The target is a TIR domain-containing protein from Vibrio.

Target sequence: MKIFVSYTTRDAIVTATSLFPVAETLERIGKPYVDVIHNDSADKQSRVERELMSSSLVFLLESSSIQESPWVKWELDNARRLGIPIKSIDVSQGMPSAEQILRVFQG

Starting antibody Fv, numbered sequentially along each chain: VH: QVQLVQSGAEVKKPGASVKVSCKAFGYTFTDGVMHWVRQAPGQGLEWVGWIHPEKGLTRYAQKFQGRVTMTRDTSISTAYMELSRLRSDDTAVYYCARNRGKPFDLALAYWGQGTMVTVSS VL: DIQMTQSPSSVSASVGDRVTIACQASQSIDSYLNWYQQRPGKAPQLLIYKASNLQSGVPSRFSGSGSGTDFTLTINSLQPEDFATYYCQQDYTAPNTFGGGTKLEIK

Computed backbone of the complex, before any changes:
């Protein structure tokens, strides 16, 4: 199960460092793709497109500035168009614990 | 040249199943999304669903949920649509169609020739 | 599901005429609207994608416009080969619904 993680770094709480525990927790469920962590491609946009297109679901980290990110909008628009389910968690008050993440996925 | 070649016409009785094939030529089969669209005689186009060939991920219109199964065999670049528990109102031409070829460009640029499926007692 | 309503259901016109066909979505679909031509006994052919972009090989007398809920296909200076049925389709979300069609007949 491939999990595309959608987020914005416009909010200071969302960084490569704070995203790493989220990715580690998601590895217990499936195979996460977190662009700032996993994208080592020479053509970064092509990699994002390929990973989104082949994903089983999108996991959205809803931080305070999420609506201001054109990249998040693009990711969610195309997930909708492909019928890829979106699960989300509010992170405006802090990055979630492993238990909070696992509860979203029920399994 | 992209080309989609479908299996031949089928005549079925109510309650049977039908499996239509669509063989792809002229592109890397796993690069595009394959759609299935049907058209009852004298009527318009109706979207049935799609399959993403690389992972076999599918999406079906709600009215076909539980009766339609879309599969593929990547070794022979062929997509399949199976419709079960056929009814007379499933009589239609069934088309396979492929998107334009760019990521997230979902317009249906390439169409098979169609497969007539007739359901009658 | 998003309903696509085409109007008129049929239109009679002469060679050389200008014809406009309308398509209305039951909710905003941004610009995710495609137009197809279907001649009797043939598979549909793509004319316009993403509301206004002409598919390769399609004559320039065809054009599309609109966004949101209201879209039009315009055919300038009709030719004999243009007498066919025209369909709009949204690809904003699954199911990727089609309009009911507009039959263009020779007067």
């Amino acid at each position: 199960m491939k999990i595309f993680v959608s987020y914005t770094t416009r909010d200071a709480i969302v960084t490569a460092t704070s995203l790493f525990p989220v990715a580690e927790t998601l590895e217990r469920i499936g195979k996460p793709y977190v662009d700032v962590i996993h994208n080592d491609s020479a053509d970064k946009q092509s990699r994002v497109e390929r990973e989104l297109m082949s994903s089983s679901l999108v996991f959205l980290l809803e931080s305070s500035s999420i609506q201001e990110s054109p990249w998040v909008k693009w990711e969610l628009d195309n997930a909708r168009r492909l019928g890829i389910p979106i699960k989300s968690i509010d992170v405006s008050q802090g990055m979630p614990s492993a238990e909070q993440i696992l509860r979203v996925f029920q399994g | 040249q992209v080309q989609l070649v479908q299996s031949g016409a089928e005549v079925k009785k109510p309650g049977a199943s039908v499996k239509v094939s669509c063989k792809a030529f002229g592109y890397t089969f796993t690069d595009g999304v394959m759609h299935w669209v049907r058209q009852a005689p004298g009527q318009g186009l109706e979207w049935v669903g799609w399959i993403h060939p690389e992972k076999g991920l599918t999406r079906y219109a709600q009215k076909f949920q539980g009766r339609v199964t879309m599969t593929r065999d990547t070794s022979i670049s062929t997509a399949y649509m199976e419709l079960s528990r056929l009814r007379s109102d499933d009589t239609a031409v069934y088309y396979c169609a492929r998107n334009r070829g760019k990521p997230f460009d979902l317009a249906l640029a390439y169409w098979g020739q169609g497969t007539m499926v007739t359901v009658s007692s | 599901d998003i309903q696509m309503t085409q109007s008129p259901s049929s239109v009679s016109a002469s060679v050389g005429d200008r014809v406009t066909i309308a398509c209305q979505a039951s909710q905003s679909i941004d610009s995710y609207l495609n137009w197809y031509q279907q001649r009797p006994g043939k598979a549909p052919q793509l004319l316009i994608y993403k509301a206004s972009n002409l598919q390769s090989g399609v004559p320039s007398r065809f054009s599309g416009s609109g966004s949101g809920t209201d879209f039009t296909l315009t055919i300038n200076s009709l030719q004999p080969e243009d007498f066919a049925t025209y369909y709009c389709q949204q690809d904003y979300t699954a199911p990727n619904t089609f309009g009911g069609g507009t039959k263009l007949e020779i007067k």

All structures and shifts in binding described here are computational predictions, and none has been confirmed by measurement.

## Candidate 1

If the starting design receives proline in place of heavy-chain Leu106 and phenylalanine in place of light-chain Tyr92, it is predicted to bind less strongly. Leu106, in CDR-H3, rests against target Arg81 and Leu82, while Tyr92, in CDR-L3, lies against target Arg80 and hydrogen-bonds to it through its backbone. The candidate has no reliable modelled placement. Proline restricts the backbone and phenylalanine lacks a hydroxyl, but their effects cannot be separated.

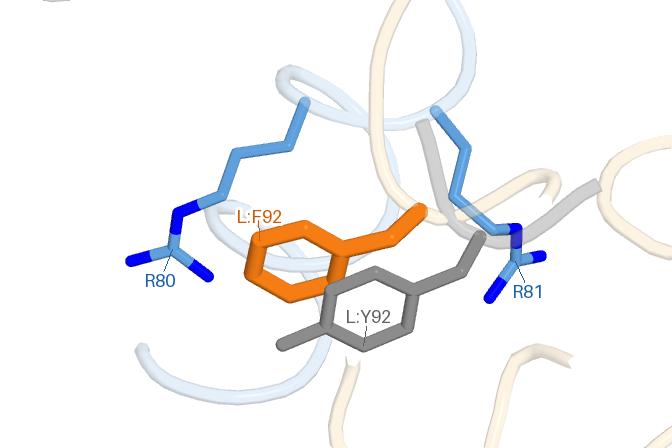
Phenylalanine in place of light-chain Tyr92 near target Arg80 and Arg81, with the old side chain gray, the new one orange and target residues blue. The close-ups each come from a single predicted structure, whose polar contacts are dashed; only those that persist from model to model count as bonds in the text.

## Candidate 2

The binder with glutamate in place of light-chain Tyr32 is predicted to underperform the running best, still the starting design. This CDR-L1 tyrosine lies against target Arg81. Glutamate could in principle pair with arginine, but no dependable bound structure emerges, suggesting that the broad ring is more useful here than a negative charge.

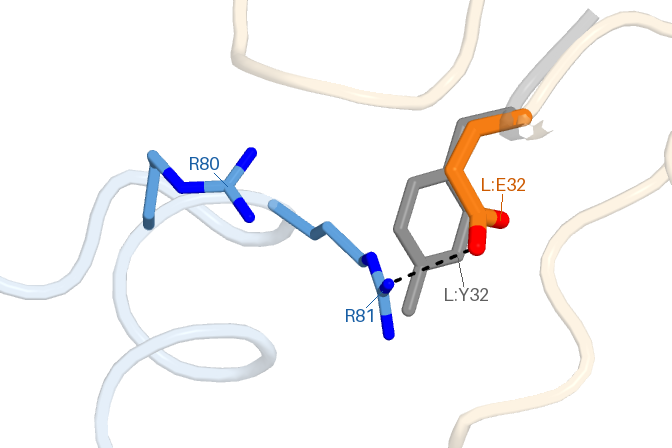
Glutamate in place of light-chain Tyr32, beside target Arg80 and Arg81.

## Candidate 3

For aspartate in place of heavy-chain Leu106, the prediction is impaired binding. Leucine covers target Arg81 and Leu82, whereas the aspartate variant cannot be positioned with confidence. A short, charged side chain is probably a poor replacement for that nonpolar surface, even next to an arginine.

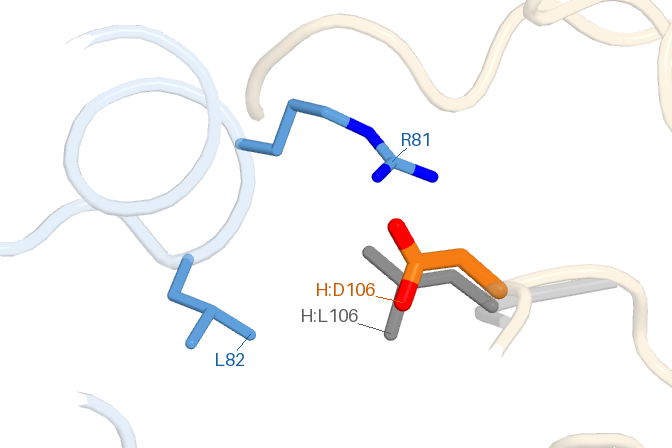
Aspartate in place of heavy-chain Leu106, overlaid on the earlier design's pose with target Arg81 and Leu82.

## Candidate 4

With tyrosine in place of light-chain Asp91, the binder is expected to fall behind the running best. This CDR-L3 aspartate holds target Arg81 by a salt bridge and by a hydrogen bond from its backbone. The new contacts are uncertain, but a neutral tyrosine cannot keep the salt bridge, a likely reason for the decline.

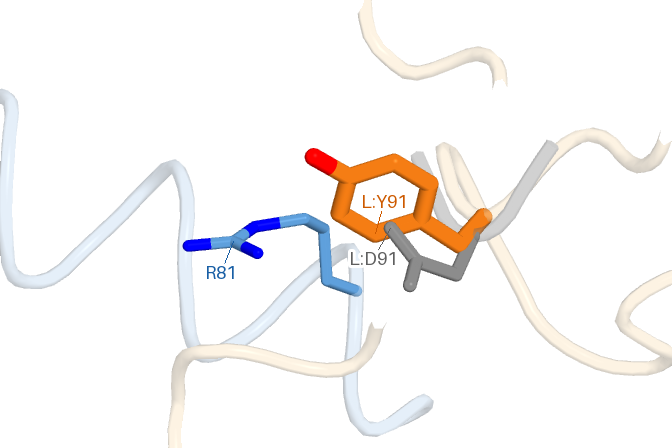
Tyrosine in place of light-chain Asp91, beside target Arg81.

## Candidate 5

Leucine in place of heavy-chain Phe104, together with threonine in place of light-chain Tyr32, is predicted to destabilize the complex. Phe104, in CDR-H3, nestles among the target's helical residues Glu49, Leu52, Met53, Trp74, Asn78 and Leu82, and Tyr32 flanks target Arg81. The candidate finds no convincing bound arrangement. Both changes remove an aromatic ring, so either could contribute.

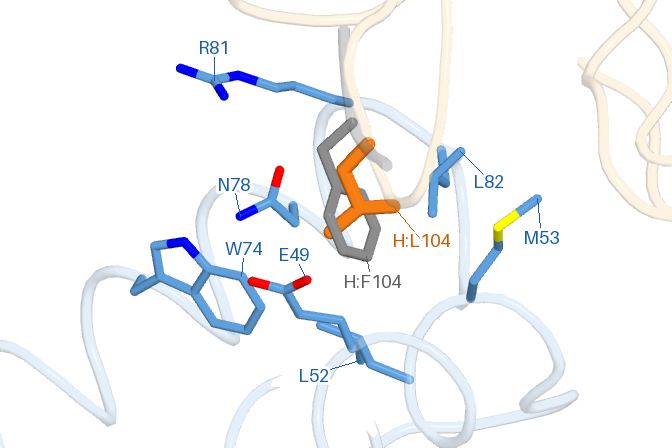
Leucine in place of heavy-chain Phe104, among target residues including Leu52, Trp74 and Arg81.

## Candidate 6

For leucine in place of heavy-chain Phe104 alone, predicted binding moves downward. The placement is again unreliable although light-chain Tyr32 is intact, so this change is harmful by itself. Since leucine is also hydrophobic, the pocket probably needs the size and flat shape of a ring.

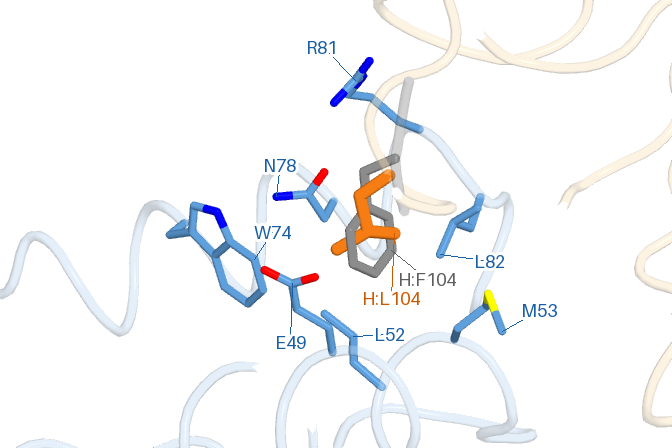
Leucine in place of heavy-chain Phe104, near target Met53, Trp74 and Leu82.

## Candidate 7

If the binder receives tyrosine in place of heavy-chain His52, it is predicted to bind more strongly. Histidine at this CDR-H2 position touches only target Met53. Tyrosine reaches target Ser54 as well, and heavy-chain Trp50 gains contact with Met53. The larger ring plausibly gives a closer fit around the methionine. This candidate becomes the running best.

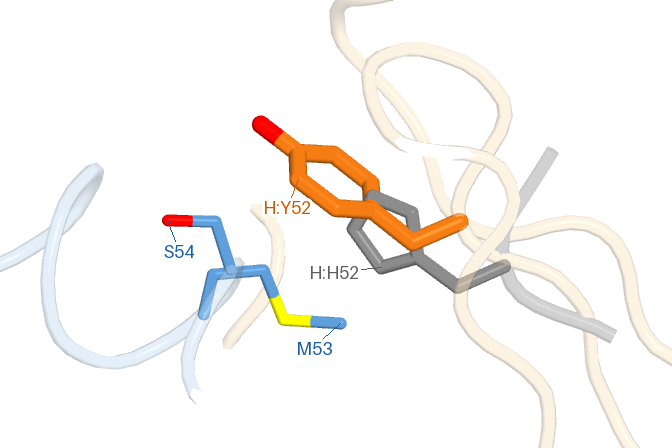
Tyrosine in place of heavy-chain His52, beside target Met53 and Ser54.

## Candidate 8

The binder with asparagine in place of heavy-chain Leu57 is predicted to outbind the running best by a wide margin. The CDR-H2 leucine simply leans on target Ser54. Asparagine keeps that contact and adds a hydrogen bond to the backbone of target Met53, so its amide appears better suited to this polar surface.

Elsewhere, light-chain Asn96 gains a hydrogen bond to the backbone of target Arg81, and heavy-chain Lys55 no longer sits near the similarly charged target Lys2. Both shifts may help. The change is carried forward alongside heavy-chain Tyr52.

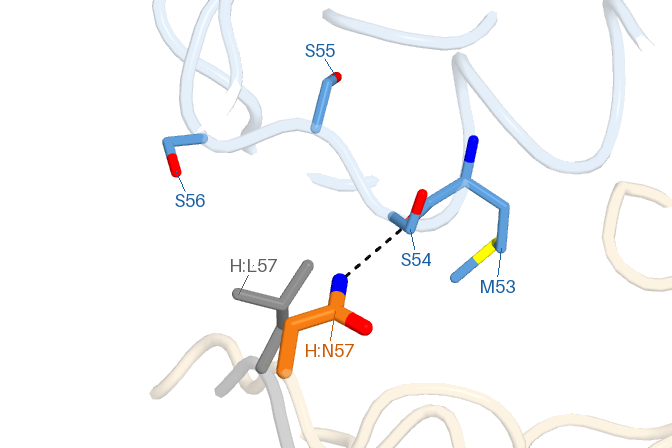
Asparagine in place of heavy-chain Leu57, with target Met53, Ser54, Ser55 and Ser56.

## Candidate 9

For lysine in place of heavy-chain Phe104, the prediction is severely impaired binding. Its backbone still hydrogen-bonds to target Arg81, but all the ring's packing disappears, and heavy-chain Val33 loses touch with target Met53. A new hydrogen bond from light-chain Thr93 to the backbone of target Arg80 does not compensate. Flexible, charged lysine seems ill suited to this largely nonpolar pocket.

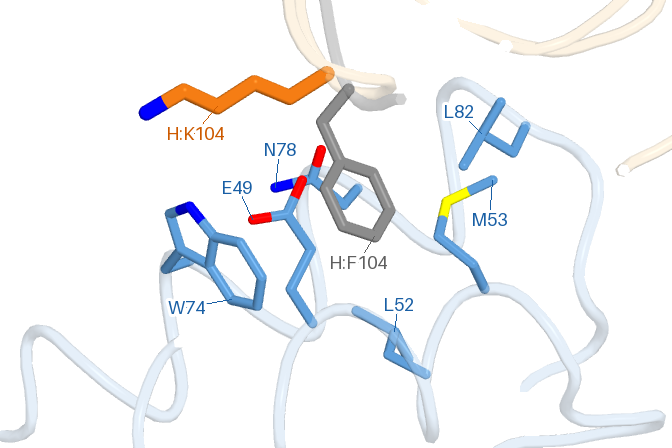
Lysine in place of heavy-chain Phe104, shown with target Leu52, Met53, Trp74 and Leu82.

## Candidate 10

With serine in place of both heavy-chain Lys55 and light-chain Thr93, the binder is predicted to outperform the running best. In CDR-H2, serine keeps the lysine's contact with target Ser54 and adds a hydrogen bond to it. Heavy-chain Asn57 gains a bond to the backbone of target Ser55, although heavy-chain Tyr52 no longer reaches Ser54. In CDR-L3, serine touches target Arg80 as threonine does.

The added hydrogen bonds offer a plausible explanation, but neither change is tested alone. Both enter the running best.

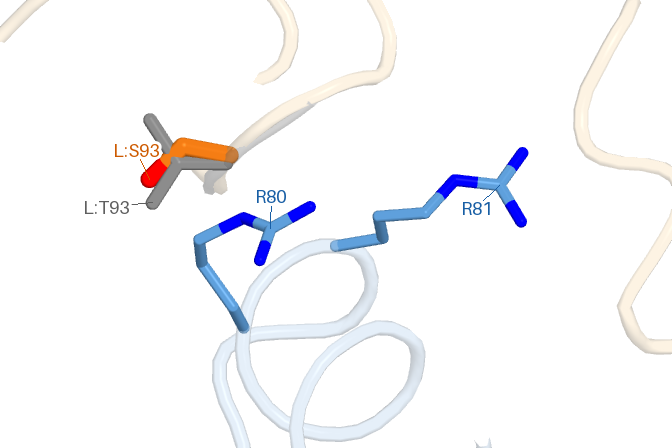
Serine in place of light-chain Thr93, beside target Arg80 and Arg81.

## Candidate 11

Tryptophan in place of light-chain Tyr92, with lysine in place of light-chain Ser93, leaves the predicted stability of the complex about unchanged. Both positions still touch target Arg80, and position 92 keeps its backbone hydrogen bond, which needs no particular side chain. That may explain the tolerance. Neither change is retained.

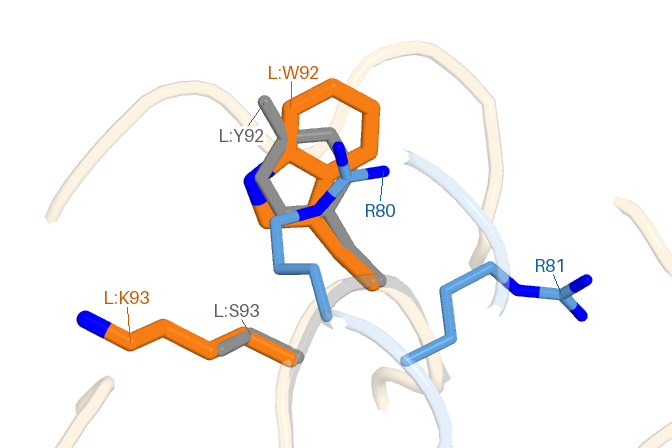
Tryptophan in place of light-chain Tyr92 and lysine in place of light-chain Ser93, near target Arg80 and Arg81.

## Candidate 12

For leucine in place of light-chain Ala94, the computed direction of binding is downward. This CDR-L3 alanine forms a backbone-to-backbone hydrogen bond with target Arg80, which leucine trades for contact with target Leu82 and Gly83. Light-chain Ser93 also parts from Arg80, and light-chain Asn96 loses its bond to the backbone of target Arg81. The extra bulk probably displaces the loop, costing more than the new packing provides.

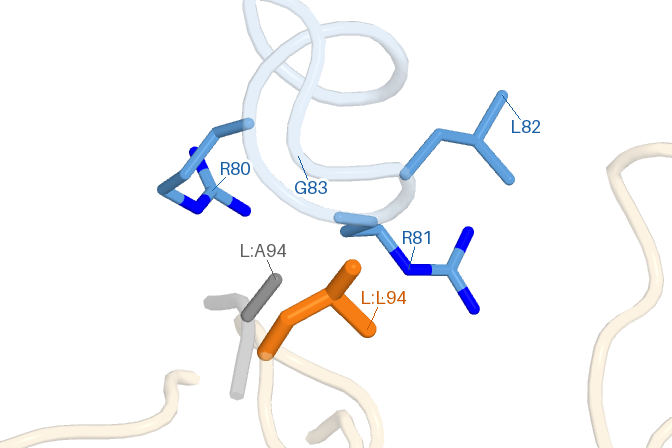
Leucine in place of light-chain Ala94, with target Arg80, Arg81, Leu82 and Gly83.

## Candidate 13

If the current running best receives lysine in place of heavy-chain Phe104, it is expected to bind less strongly. As in candidate 9, the position keeps only its backbone hydrogen bond to target Arg81. Light-chain Ala94 gains contact with target Leu82, but this apparently cannot make up for the vacated pocket.

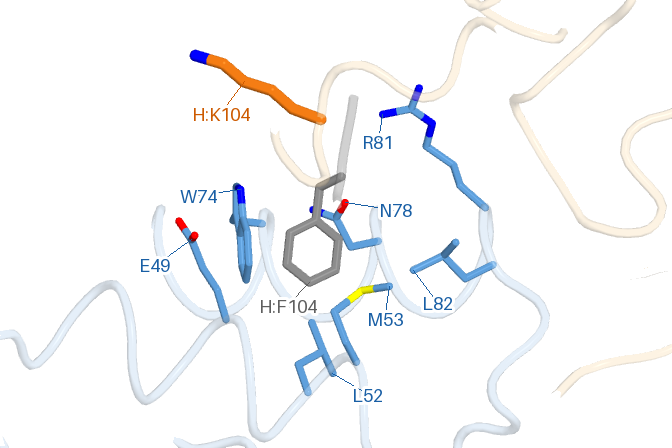
Lysine in place of heavy-chain Phe104, shown with target Met53, Trp74, Arg81 and Leu82.

## Candidate 14

The binder with tyrosine in place of heavy-chain Phe104 and arginine in place of light-chain Tyr92 is predicted to roughly match the running best. Tyrosine preserves the ring's contacts and adds hydrogen bonds to the backbones of target Glu49 and Met53. Arginine forms a salt bridge with target Asp77, but gives up the packing and backbone bond with target Arg80 and brings a like charge near it.

Heavy-chain Pro103 also loses contact with target Met53, as does light-chain Ser93 with Arg80. Gains and losses may cancel, though the separate effects are unknown. The running best stays as it is.

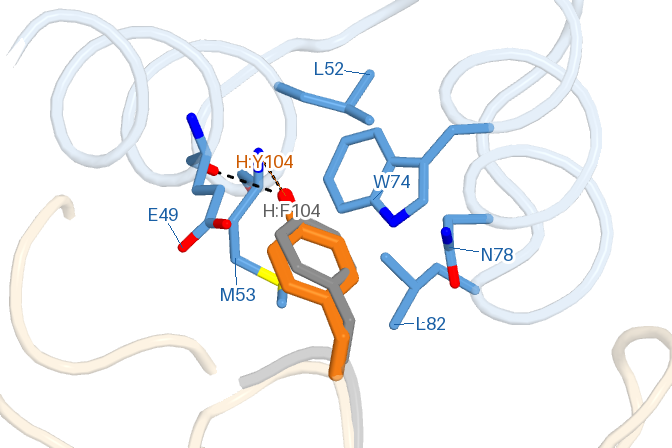
Tyrosine in place of heavy-chain Phe104, among target residues including Glu49, Met53 and Trp74.

## Candidate 15

For phenylalanine in place of heavy-chain Arg59 with glutamate in place of heavy-chain Phe104, modelling indicates impaired binding. Position 59, in CDR-H2, touches target Gly83 with either side chain. Glutamate keeps the backbone bond to target Arg81, but packs only against target Trp74 and lies near the negative charge of target Glu49. Heavy-chain Val33 loses target Met53, while light-chain Ala94 gains target Leu82. Lost packing and repulsion are plausible causes, although the paired changes prevent firm attribution.

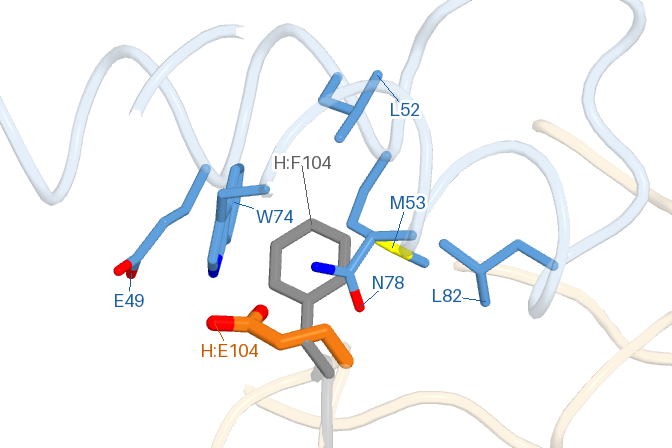
Glutamate in place of heavy-chain Phe104, shown with target Glu49, Met53 and Trp74.

## Candidate 16

With phenylalanine in place of heavy-chain Trp50 and leucine in place of light-chain Ser93, the binder is predicted to fall far below the running best. Trp50, in CDR-H2, spans target Met53 and Leu82 and hydrogen-bonds to the Leu82 backbone. Phenylalanine, smaller and without a ring nitrogen, keeps only the packing against Leu82. The new leucine still touches target Arg80.

Heavy-chain Ser55 also loses its bond to target Ser54, and heavy-chain Arg59 and Leu106 separate from target Gly83 and Leu82, respectively, although heavy-chain Asn57 gains a bond to the Ser54 backbone. Tryptophan may support its neighbours, but the light-chain change could contribute too.

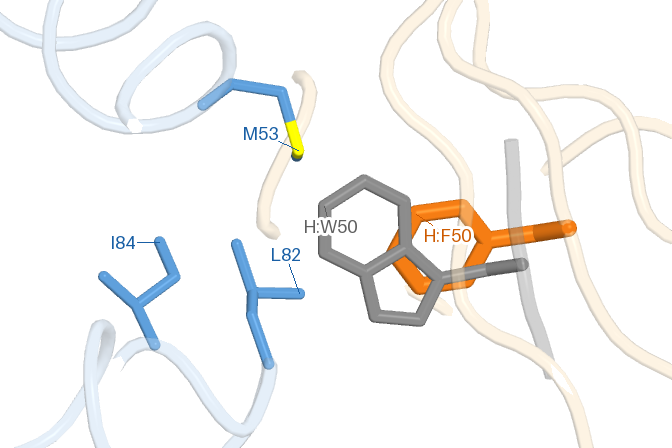
Phenylalanine in place of heavy-chain Trp50, with target Met53, Leu82 and Ile84.

## What the predictions favor

The overall best is candidate 10, with predicted binding far better than that of the starting design. It carries heavy-chain Tyr52, Ser55 and Asn57 and light-chain Ser93.

Final sequence: VH: QVQLVQSGAEVKKPGASVKVSCKAFGYTFTDGVMHWVRQAPGQGLEWVGWIYPESGNTRYAQKFQGRVTMTRDTSISTAYMELSRLRSDDTAVYYCARNRGKPFDLALAYWGQGTMVTVSS VL: DIQMTQSPSSVSASVGDRVTIACQASQSIDSYLNWYQQRPGKAPQLLIYKASNLQSGVPSRFSGSGSGTDFTLTINSLQPEDFATYYCQQDYSAPNTFGGGTKLEIK

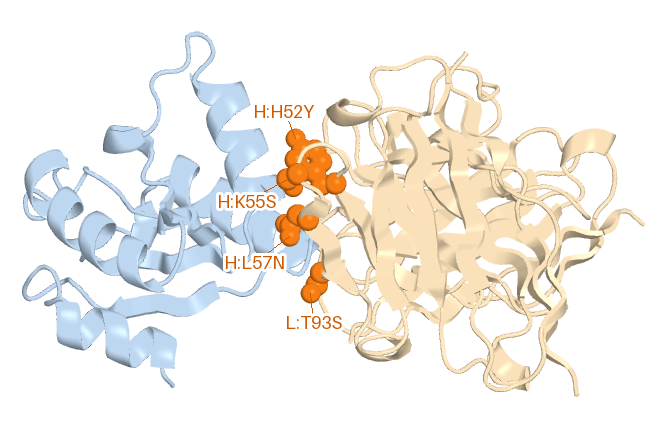
The whole final complex, with the target pale blue, the binder pale orange and side chains that differ from the start as orange spheres.

The predictions favor an aromatic ring at heavy-chain position 104, filling the pocket around target Leu52, Met53, Trp74 and Leu82. Phenylalanine serves, and tyrosine appears tolerated in the one pairing tested. Heavy-chain Trp50, Tyr52 and Leu106 extend the packing across target Met53 and Leu82. Near target Ser54, the preference is for compact hydrogen-bonding side chains: asparagine at heavy-chain position 57 and possibly serine at 55.

Around target Arg81, the predictions favor the negative charge of light-chain Asp91 and the ring of light-chain Tyr32. A small residue at light-chain position 94 appears to preserve backbone bonding with target Arg80, while light-chain positions 92 and 93 accept more variety.

The predictions argue against leucine or charged residues at heavy-chain position 104, against replacing heavy-chain Leu106 or light-chain Tyr32 with an acid merely because an arginine is near, and against added bulk at light-chain position 94.